# Reshaping a minibinder against the EthD protein

Our target is the EthD protein from Paenibacillaceae: MIVLSFYYKQGIAFNEDYYYKHHIPLVKSEVFKMGVCKYEVKKFVTSADGSVPPYQFSFSLHFHSQKQLDEFFSNPKLKDLQNDVANYYDGNPDVFVEEVTIQEDKPV

Our starting binder is: NEELEEAEEELRELARQKMMLYAMFRNLFRELMNDKNASAETRRKKLRQLLSFLRVMISYLDRRARRVREELERLRQQ

Folding the sequences together gives this model.
């Protein structure tokens, strides 16, 4: 499984209301048609030492394989998702491509 | 050799993926320039964000192509 992750830096203007009310609905309407199998939105609560964390939000797109990630990069709707970032964030997100090497769920 | 052919096809596919990303960038740039209602500040912000994202994705595809070329070299030495 491959993950495309976006990290939104602390201290840069972030319109939380627009993000949840407009951007996430756009994500939900499109990304499962673009090869994504799961998405996550995370809000940073604190650093482990209690300090202000370096990010305020993260967003992750999960893909079953490299093929699905390639479909995402080739999808014409990608521009609509990218173009919407300016409506909620004033900076450039830090972007990572990650590979899930081990994933286990506890039995019930 | 099937492994060799698969590696060669992957390199061609990565090149096509790069071209498609550049084409998408050109289209979005055109849309930004034609948006008569956007302020110059808004266009500049969108352009910076687009270039940053494109740089990451192109760098990612370039690193993948490097790994495939290394594998191709290894297979050719067998």
């Amino acid at each position: 499984m491959i993950v495309l992750s976006f990290y939104y830096k602390q201290g840069i203007a972030f319109n939380e209301d627009y993000y949840y009310k407009h951007h996430i609905p756009l994500v939900k309407s499109e990304v499962f048609k673009m090869g994504v199998c799961k998405y996550e939105v995370k809000k940073f609560v604190t650093s482990a030492d209690g300090s202000v964390p370096p990010y305020q939000f993260s967003f992750s797109l999960h893909f079953h394989s490299q093929k699905q990630l390639d479909e995402f990069f080739s999808n014409p709707k990608l521009k609509d998702l990218q173009n919407d970032v300016a409506n909620y964030y004033d900076g450039n997100p830090d972007v990572f491509v990650e590979e899930v090497t081990i994933q286990e769920d506890k039995p019930v | 050799n099937e492994e060799l052919e698969e590696a060669e096809e992957e390199l061609r596919e990565l090149a096509r993926q790069k071209m498609m990303l550049y084409a998408m960038f050109r289209n979005l740039f055109r849309e930004l320039m034609n948006d008569k209602n956007a302020s110059a500040e808004t266009r500049r912000k969108k352009l910076r964000q687009l270039l940053s994202f494109l740089r990451v994705m192109i760098s990612y595809l370039d690193r993948r192509a490097r790994r495939v070329r290394e594998e191709l070299e290894r297979l050719r030495q067998q």

Every structure and outcome here is a prediction, with no binding experiment behind it.

## 1. L21Q/F53K

We begin with two hydrophobic binder residues. L21, on helix 1, rests on target F73, while F53, on helix 2, sits against target F6, L78 and Q82. After L21Q/F53K, the predicted affinity is far lower.

The mutant cannot be placed reliably on the target, so we have no new contacts to inspect. Putting a charge against hydrophobic side chains is a plausible cause, though L21Q may contribute. The starting binder remains our working design.

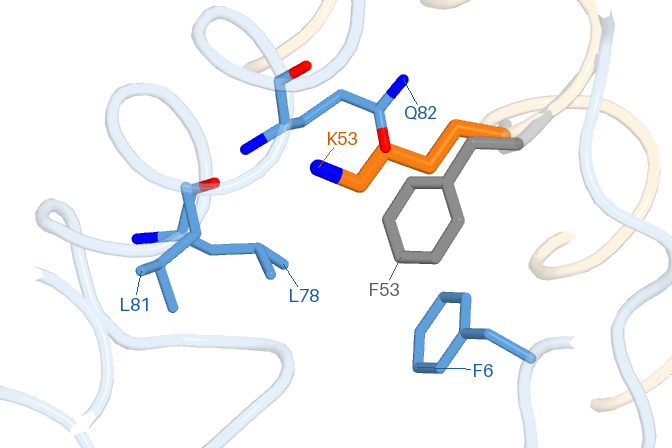
F53K, laid onto the earlier design's pose near target F6, L78, L81 and Q82, with the old side chain gray, the new one orange and target residues blue. Only one of the repeated predictions is pictured each time, with dashes for its possible hydrogen bonds; a bond that most other predictions lack is treated as absent in the text.

## 2. K46H/M57V

On helix 2, binder K46 touches target N83 and A86, and binder M57 touches target F73. For the K46H/M57V mutant, the computed affinity holds about steady.

Histidine keeps only A86, valine still reaches F73, and binder Q49 gains a backbone hydrogen bond to target N92. A smaller hydrophobic residue seems adequate at 57, but we keep neither change.

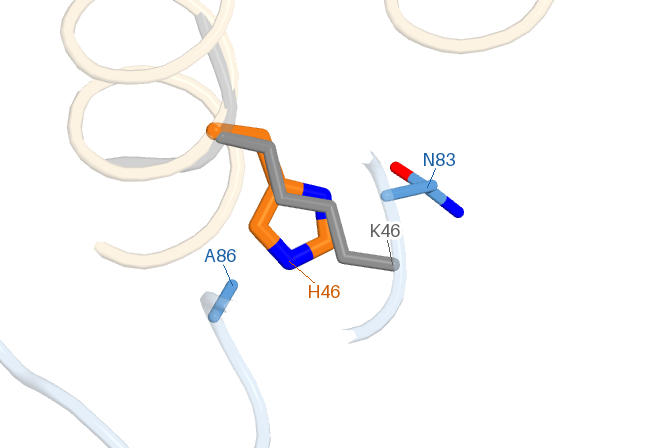
K46H beside target N83 and A86.

## 3. L50T/F53Q

Binder L50 only grazes target Q82, one turn from binder F53 and its contacts with target F6, L78 and Q82. With L50T/F53Q included, the binder is expected to fall far short of the working design.

Threonine makes no lasting contact, and glutamine retains only Q82. Binder Q49 also loses its backbone hydrogen bond to Q82 and its contact with target V85, while binder E10 comes near the similarly charged target D70. Both mutants lacking the F53 ring fare badly, which suggests that it matters, although neither isolates it.

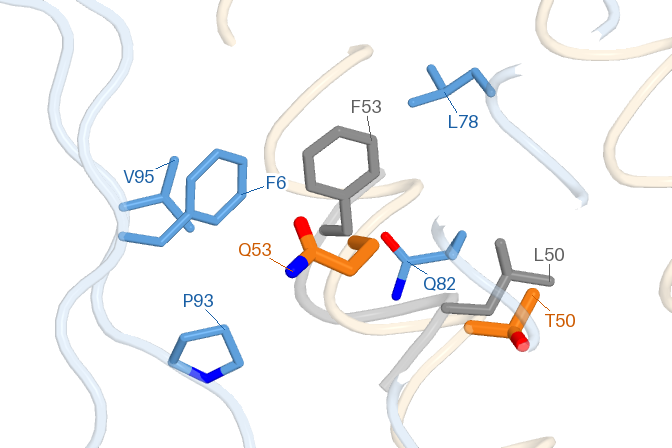
L50T/F53Q with target F6, L78, Q82, P93 and V95.

## 4. K46L/M57Q

Let's return to binder K46, against target N83 and A86, and binder M57, against target F73. Note that K46L/M57Q greatly weakens the predicted affinity.

No dependable arrangement of the complex emerges, so we can only reason from chemistry. Leucine offers the N83 amide no polar partner, and glutamine puts a polar group against the F73 ring. Either mismatch could be responsible.

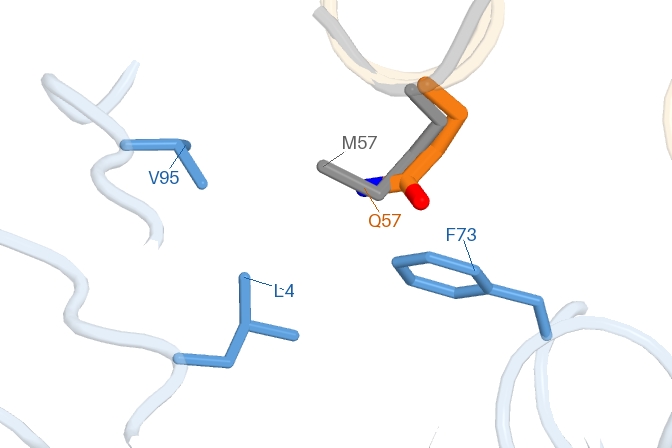
M57Q, laid onto the earlier design's pose, with target L4, F73 and V95.

## 5. E31K/Y60F

Binder E31, on helix 1, forms a salt bridge with target K79. Binder Y60, on helix 2, hydrogen-bonds to target Q66 and lies against it and target L69, F73 and V97. For E31K/Y60F, the predicted outcome is a large loss of affinity.

Phenylalanine preserves the ring's contacts but cannot make the hydrogen bond, and the new lysine sits near the positive K79. Two polar interactions disappear together, and we cannot divide the cost between them.

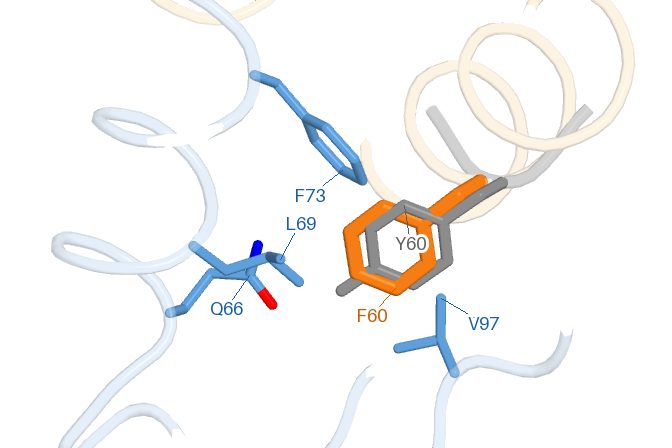
Y60F among target Q66, L69, F73 and V97.

## 6. Q17I/M20Y

Earlier on helix 1, binder Q17 leans on target D70, and binder M20 just brushes target S74. Applied to the working design, Q17I/M20Y favors predicted binding.

Isoleucine keeps the D70 contact and tyrosine settles against S74, although binder Y60 loses its hydrogen bond to target Q66. Fuller coverage of this target helix may explain the gain. We carry both changes forward.

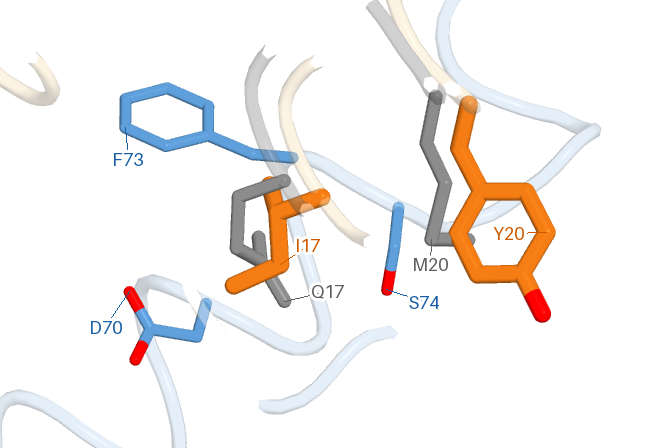
Q17I/M20Y with target D70, F73 and S74.

## 7. L32I/T42M

Binder L32, on helix 1, skims target N83, and binder T42, on helix 2, has no consistent partner. After L32I/T42M, the modelled affinity is higher.

Isoleucine remains at the margin, but methionine reaches target A86, and the bond from binder Y60 to target Q66 returns. A longer nonpolar side chain covering the alanine's methyl group is a reasonable explanation, though it is not tested alone. This mutant becomes the working design.

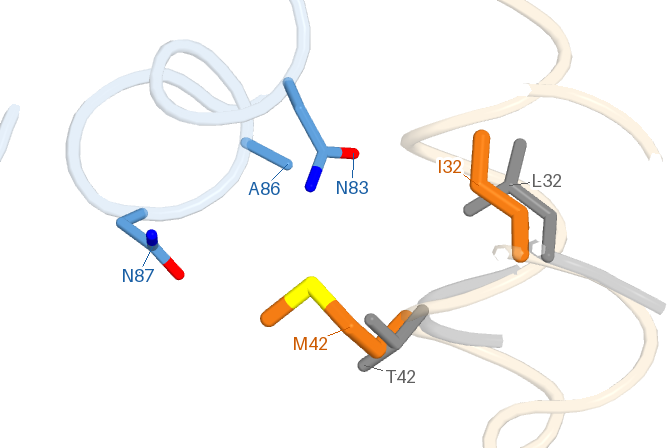
L32I/T42M near target N83, A86 and N87.

## 8. L21R/F25V

In the middle of helix 1, binder L21 meets target F73, and binder F25 meets target L78 and Q82. For the L21R/F25V mutant, the predicted affinity declines.

Arginine keeps F73 and adds a salt bridge to target D70. Valine, however, has no stable contact, and binder M24 loses target L78 and K79. The new charge pair apparently cannot make up for the lost packing.

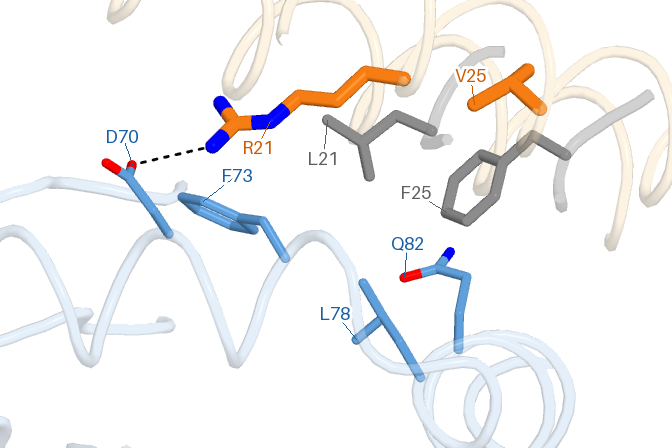
L21R/F25V with target D70, F73, L78 and Q82.

## 9. L21I/K46F

Now we take binder L21, on target F73, together with binder K46, on target N83 and A86. As long as it carries L21I/K46F, the binder is predicted to trail the working design by a wide margin.

Isoleucine still touches F73, phenylalanine keeps only N83, and binder Y60 loses its bond to target Q66. These modest shifts hardly explain so large a drop. Together with K46L, though, the result suggests that hydrophobic residues suit position 46 poorly.

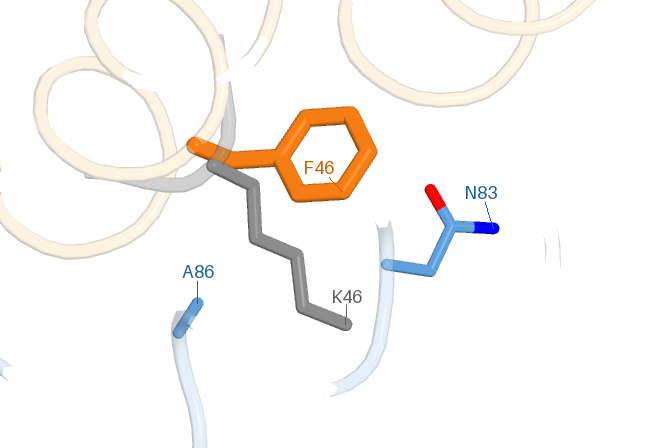
K46F beside target N83 and A86.

## 10. L28F/R48Q

Binder L28, on helix 1, lies against target K79 and N83, while binder R48, on helix 2, lightly touches target D90 and N92. Notice that L28F/R48Q weakens the computed affinity.

The ring contacts target L78 and K79, and glutamine only grazes N92. Binder E31 gains packing against K79, but binder M24 loses it, and binder K46 loses N83. The bulkier ring may be displacing its neighbors.

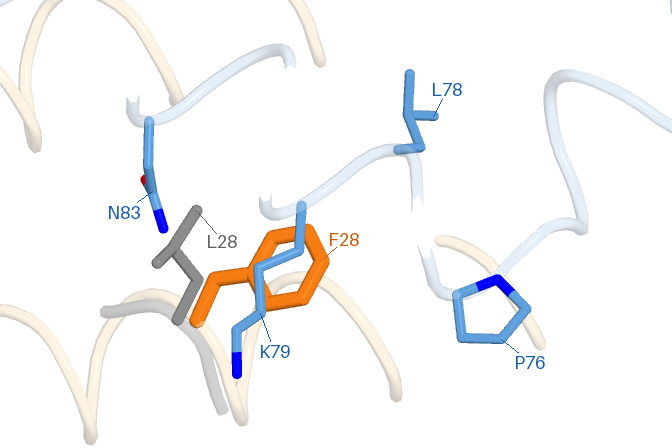
L28F with target P76, L78, K79 and N83.

## 11. L21A/S52N

Here binder L21, on target F73, changes along with binder S52, which meets N92 in a target loop. For L21A/S52N, the prediction is essentially no change in affinity.

Alanine scarcely reaches target F73 and S74, while asparagine keeps N92 and hydrogen-bonds to the backbone of target P93. Elsewhere, binder L14 and I17 pick up target D70 and E71 respectively, and binder F53 loses target V95. Gains may offset losses, or the leucine may contribute little. The working design stays.

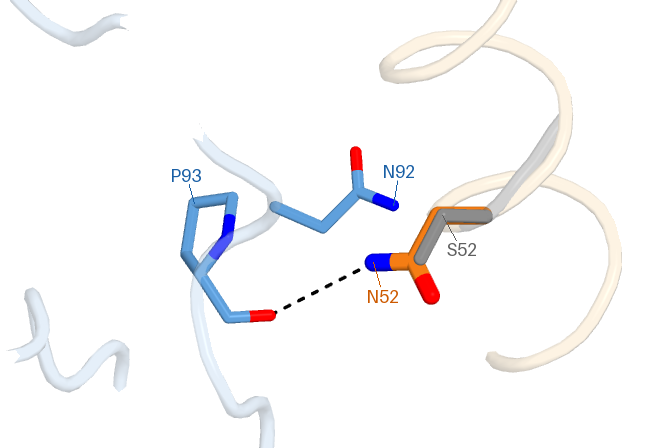
S52N next to target N92 and P93.

## 12. M24L/L28T

Binder M24 touches target L78 and K79, and a turn later binder L28 touches target K79 and N83. Applied to the working design, M24L/L28T is roughly neutral for predicted binding.

Leucine reproduces the methionine's contacts, whereas threonine's become faint. Binder K46 loses N83, and binder Y20 gains a hydrogen bond to the backbone of target S74. Position 28 seems to tolerate a smaller residue, but we adopt neither change.

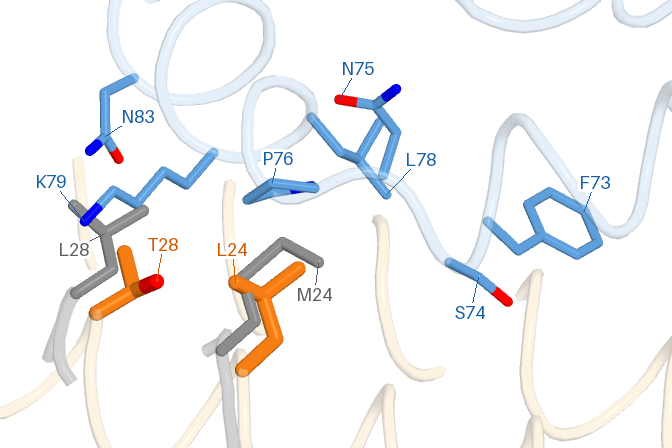
M24L/L28T with target residues including P76, L78, K79 and N83.

## 13. E31Y/Q49V

Binder E31 pairs with target K79. Binder Q49, on helix 2, contacts target V85 and A86, has a backbone hydrogen bond to target Q82, and bonds to the backbone of target A86, Y89 and G91. After E31Y/Q49V, the expected affinity is far lower.

Tyrosine finds no lasting partner. Valine keeps the Q82 bond and V85, but the bonds to A86, Y89 and G91 vanish. An amide can both donate and accept hydrogen bonds, and valine's side chain can do neither, so that network is our likeliest explanation.

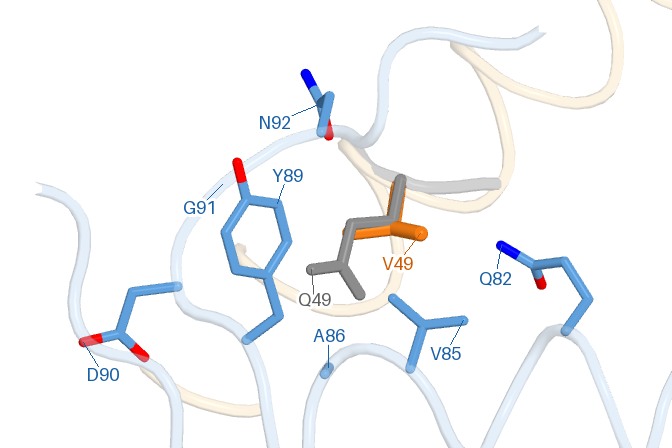
Q49V with target residues including Q82, V85, A86, Y89 and G91.

## 14. I17L/E31S

Binder I17 rests on target D70, and binder E31 again starts from its salt bridge with target K79. For the I17L/E31S mutant, the modelled affinity stays about level.

Leucine spreads across target D70, F73 and S74, binder Y20 bonds to the S74 backbone, and serine makes no persistent contact. The salt bridge looks dispensable here, which points further toward Q49V in the previous mutant. We leave the working design alone.

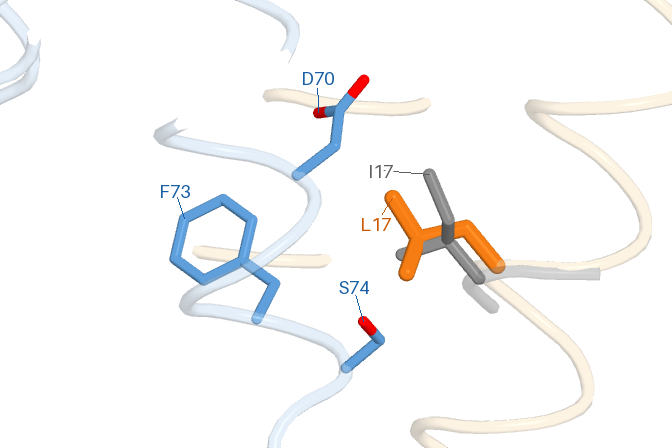
I17L against target D70, F73 and S74.

## 15. M24T/L50A

Binder M24 lies on target L78 and K79, and binder L50 hardly reaches target Q82. With M24T/L50A included, the binder is predicted to outbind the working design.

Threonine contacts target P76 and K79, and alanine still only brushes Q82. Binder L28 now reaches Q82, and binder K46 hydrogen-bonds to target N83, although binder E31 approaches the negative target D80. Smaller side chains may let the helices settle more snugly. Both changes enter the working design.

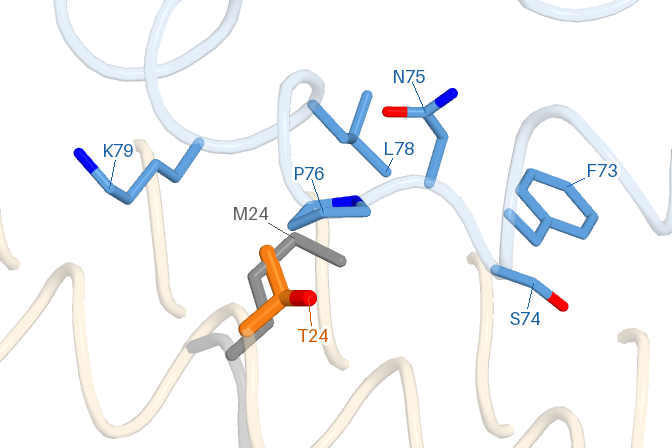
M24T with target residues including P76, L78 and K79.

## 16. K18R/A50S

Binder K18, on helix 1, has no regular contact with the target, and binder A50 just skims target Q82. Note that K18R/A50S leaves the predicted affinity much as it is.

Arginine finds no partner either, and serine touches Q82 just as lightly. Conservative changes at the periphery probably have little to act on, and we keep neither.

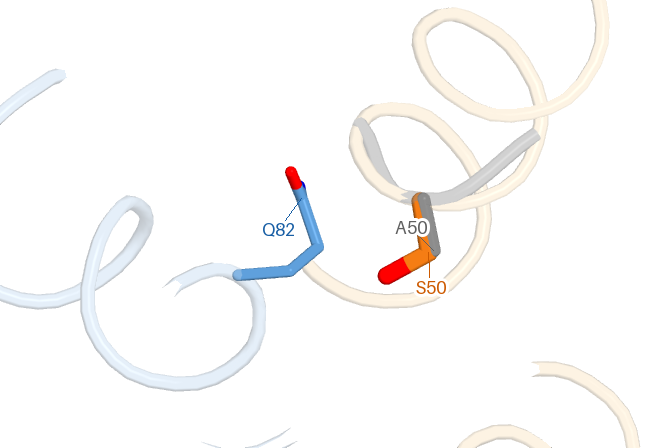
A50S near target Q82.

## 17. E31K/V56A

Binder E31 now sits near both its partner, target K79, and the like charge of target D80. Binder V56, on helix 2, touches V95 on a target strand. For E31K/V56A, the predicted outcome is about the same affinity.

Lysine forms a salt bridge with D80, alanine loses V95, and binder F53 loses target Q82. In mutant 5, this same lysine had only a like charge nearby, so its effect may depend on reaching D80. The working design is unchanged.

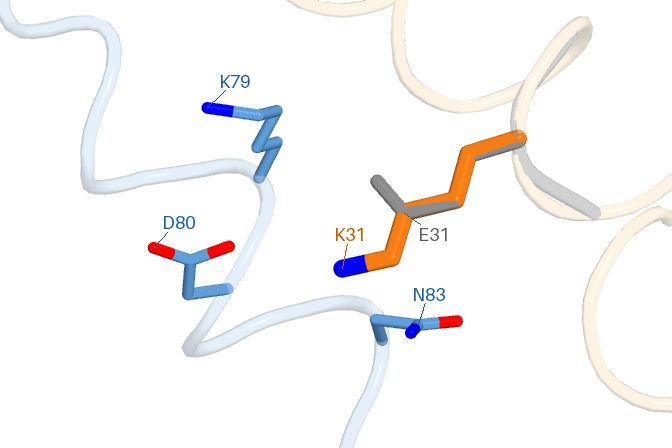
E31K with target K79, D80 and N83.

## 18. M42F/M57A

In the working design, binder M42 now only grazes target A86 and N87, while binder M57 contacts target F73 and L78. Applied here, M42F/M57A is about neutral for computed binding.

Phenylalanine rests on A86, and alanine keeps F73. Binder F53 trades target Q82 for target L4 and F73, and binder K46 bonds to the backbone of target N83. The F53 ring may be compensating for the missing methionine. Neither change goes forward.

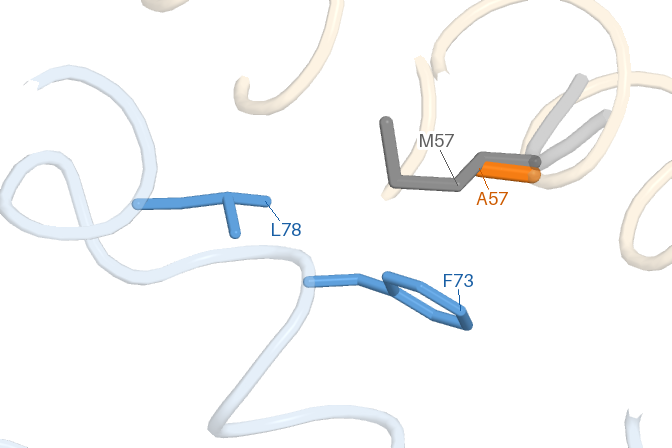
M57A beside target F73 and L78.

## 19. E31P/A50L

We again take binder E31, near target K79 and D80, and binder A50, at the edge of target Q82. After E31P/A50L, the predicted affinity is lower.

Proline makes no stable contact, and leucine only brushes target Q82 and N83. Binder L21 and M42 regain target F73 and A86 respectively, but binder T24 loses target P76, and binder L28 loses Q82 and N83. Proline may distort helix 1, or leucine may undo the fit seen in mutant 15.

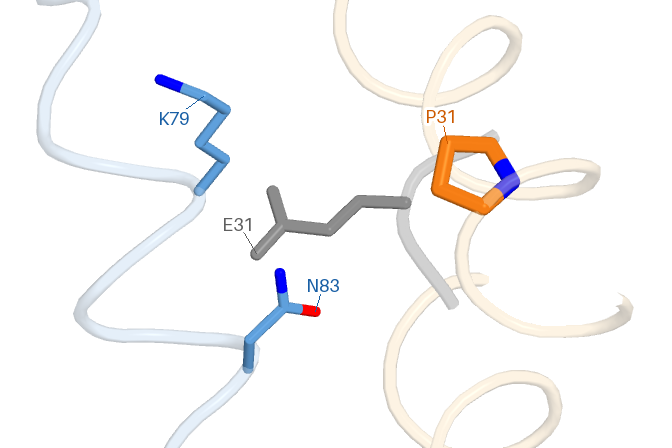
E31P near target K79 and N83.

## What this target wants

Our best design is mutant 15, which carries Q17I/M20Y/M24T/L32I/T42M/L50A. Its interface is modelled with confidence, and it is predicted to bind far better than the start.

Its sequence is: NEELEEAEEELRELARIKMYLYATFRNLFREIMNDKNASAEMRRKKLRQALSFLRVMISYLDRRARRVREELERLRQQ

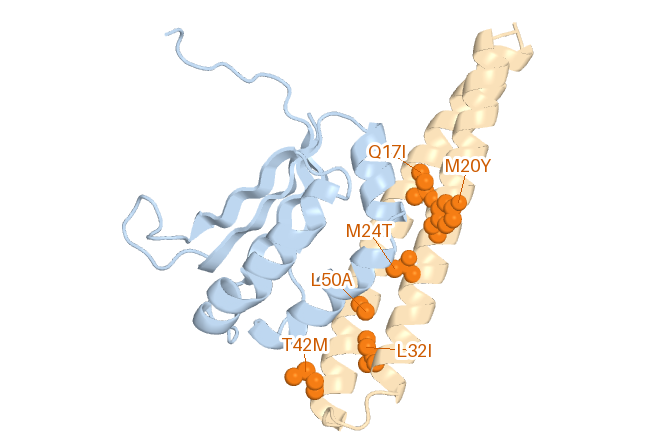
The final complex, with the target pale blue, the binder pale orange and the side chains that differ from the start as orange spheres.

Because the changes come in pairs, our lessons about single positions are inferences. On binder helix 2, the predictions favor an aromatic F53 against target F6, L78 and V95, and a nonpolar residue at 57 against target F73. They also favor keeping binder Y60, whose ring covers target L69, F73 and V97 while its hydroxyl can reach target Q66.

Toward the start of that helix, they favor the Q49 amide for the backbone of target A86, Y89 and G91, and lysine or histidine at 46. A sizeable hydrophobic residue suits 42, near target A86, and a small one suits 50. Binder K45 and R64 form salt bridges with target D90 and D70 respectively, but neither is tested.

On helix 1, the predictions favor isoleucine or leucine at 17 and tyrosine at 20, along target D70 and S74, with threonine at 24 and phenylalanine at 25, by target P76 and L78. Position 31 can take either charge or serine in the right surroundings.

Finally, they steer us away from polar residues at 53 and 57, hydrophobic residues at 46 and 49, a bulky ring at 28, and proline at 31.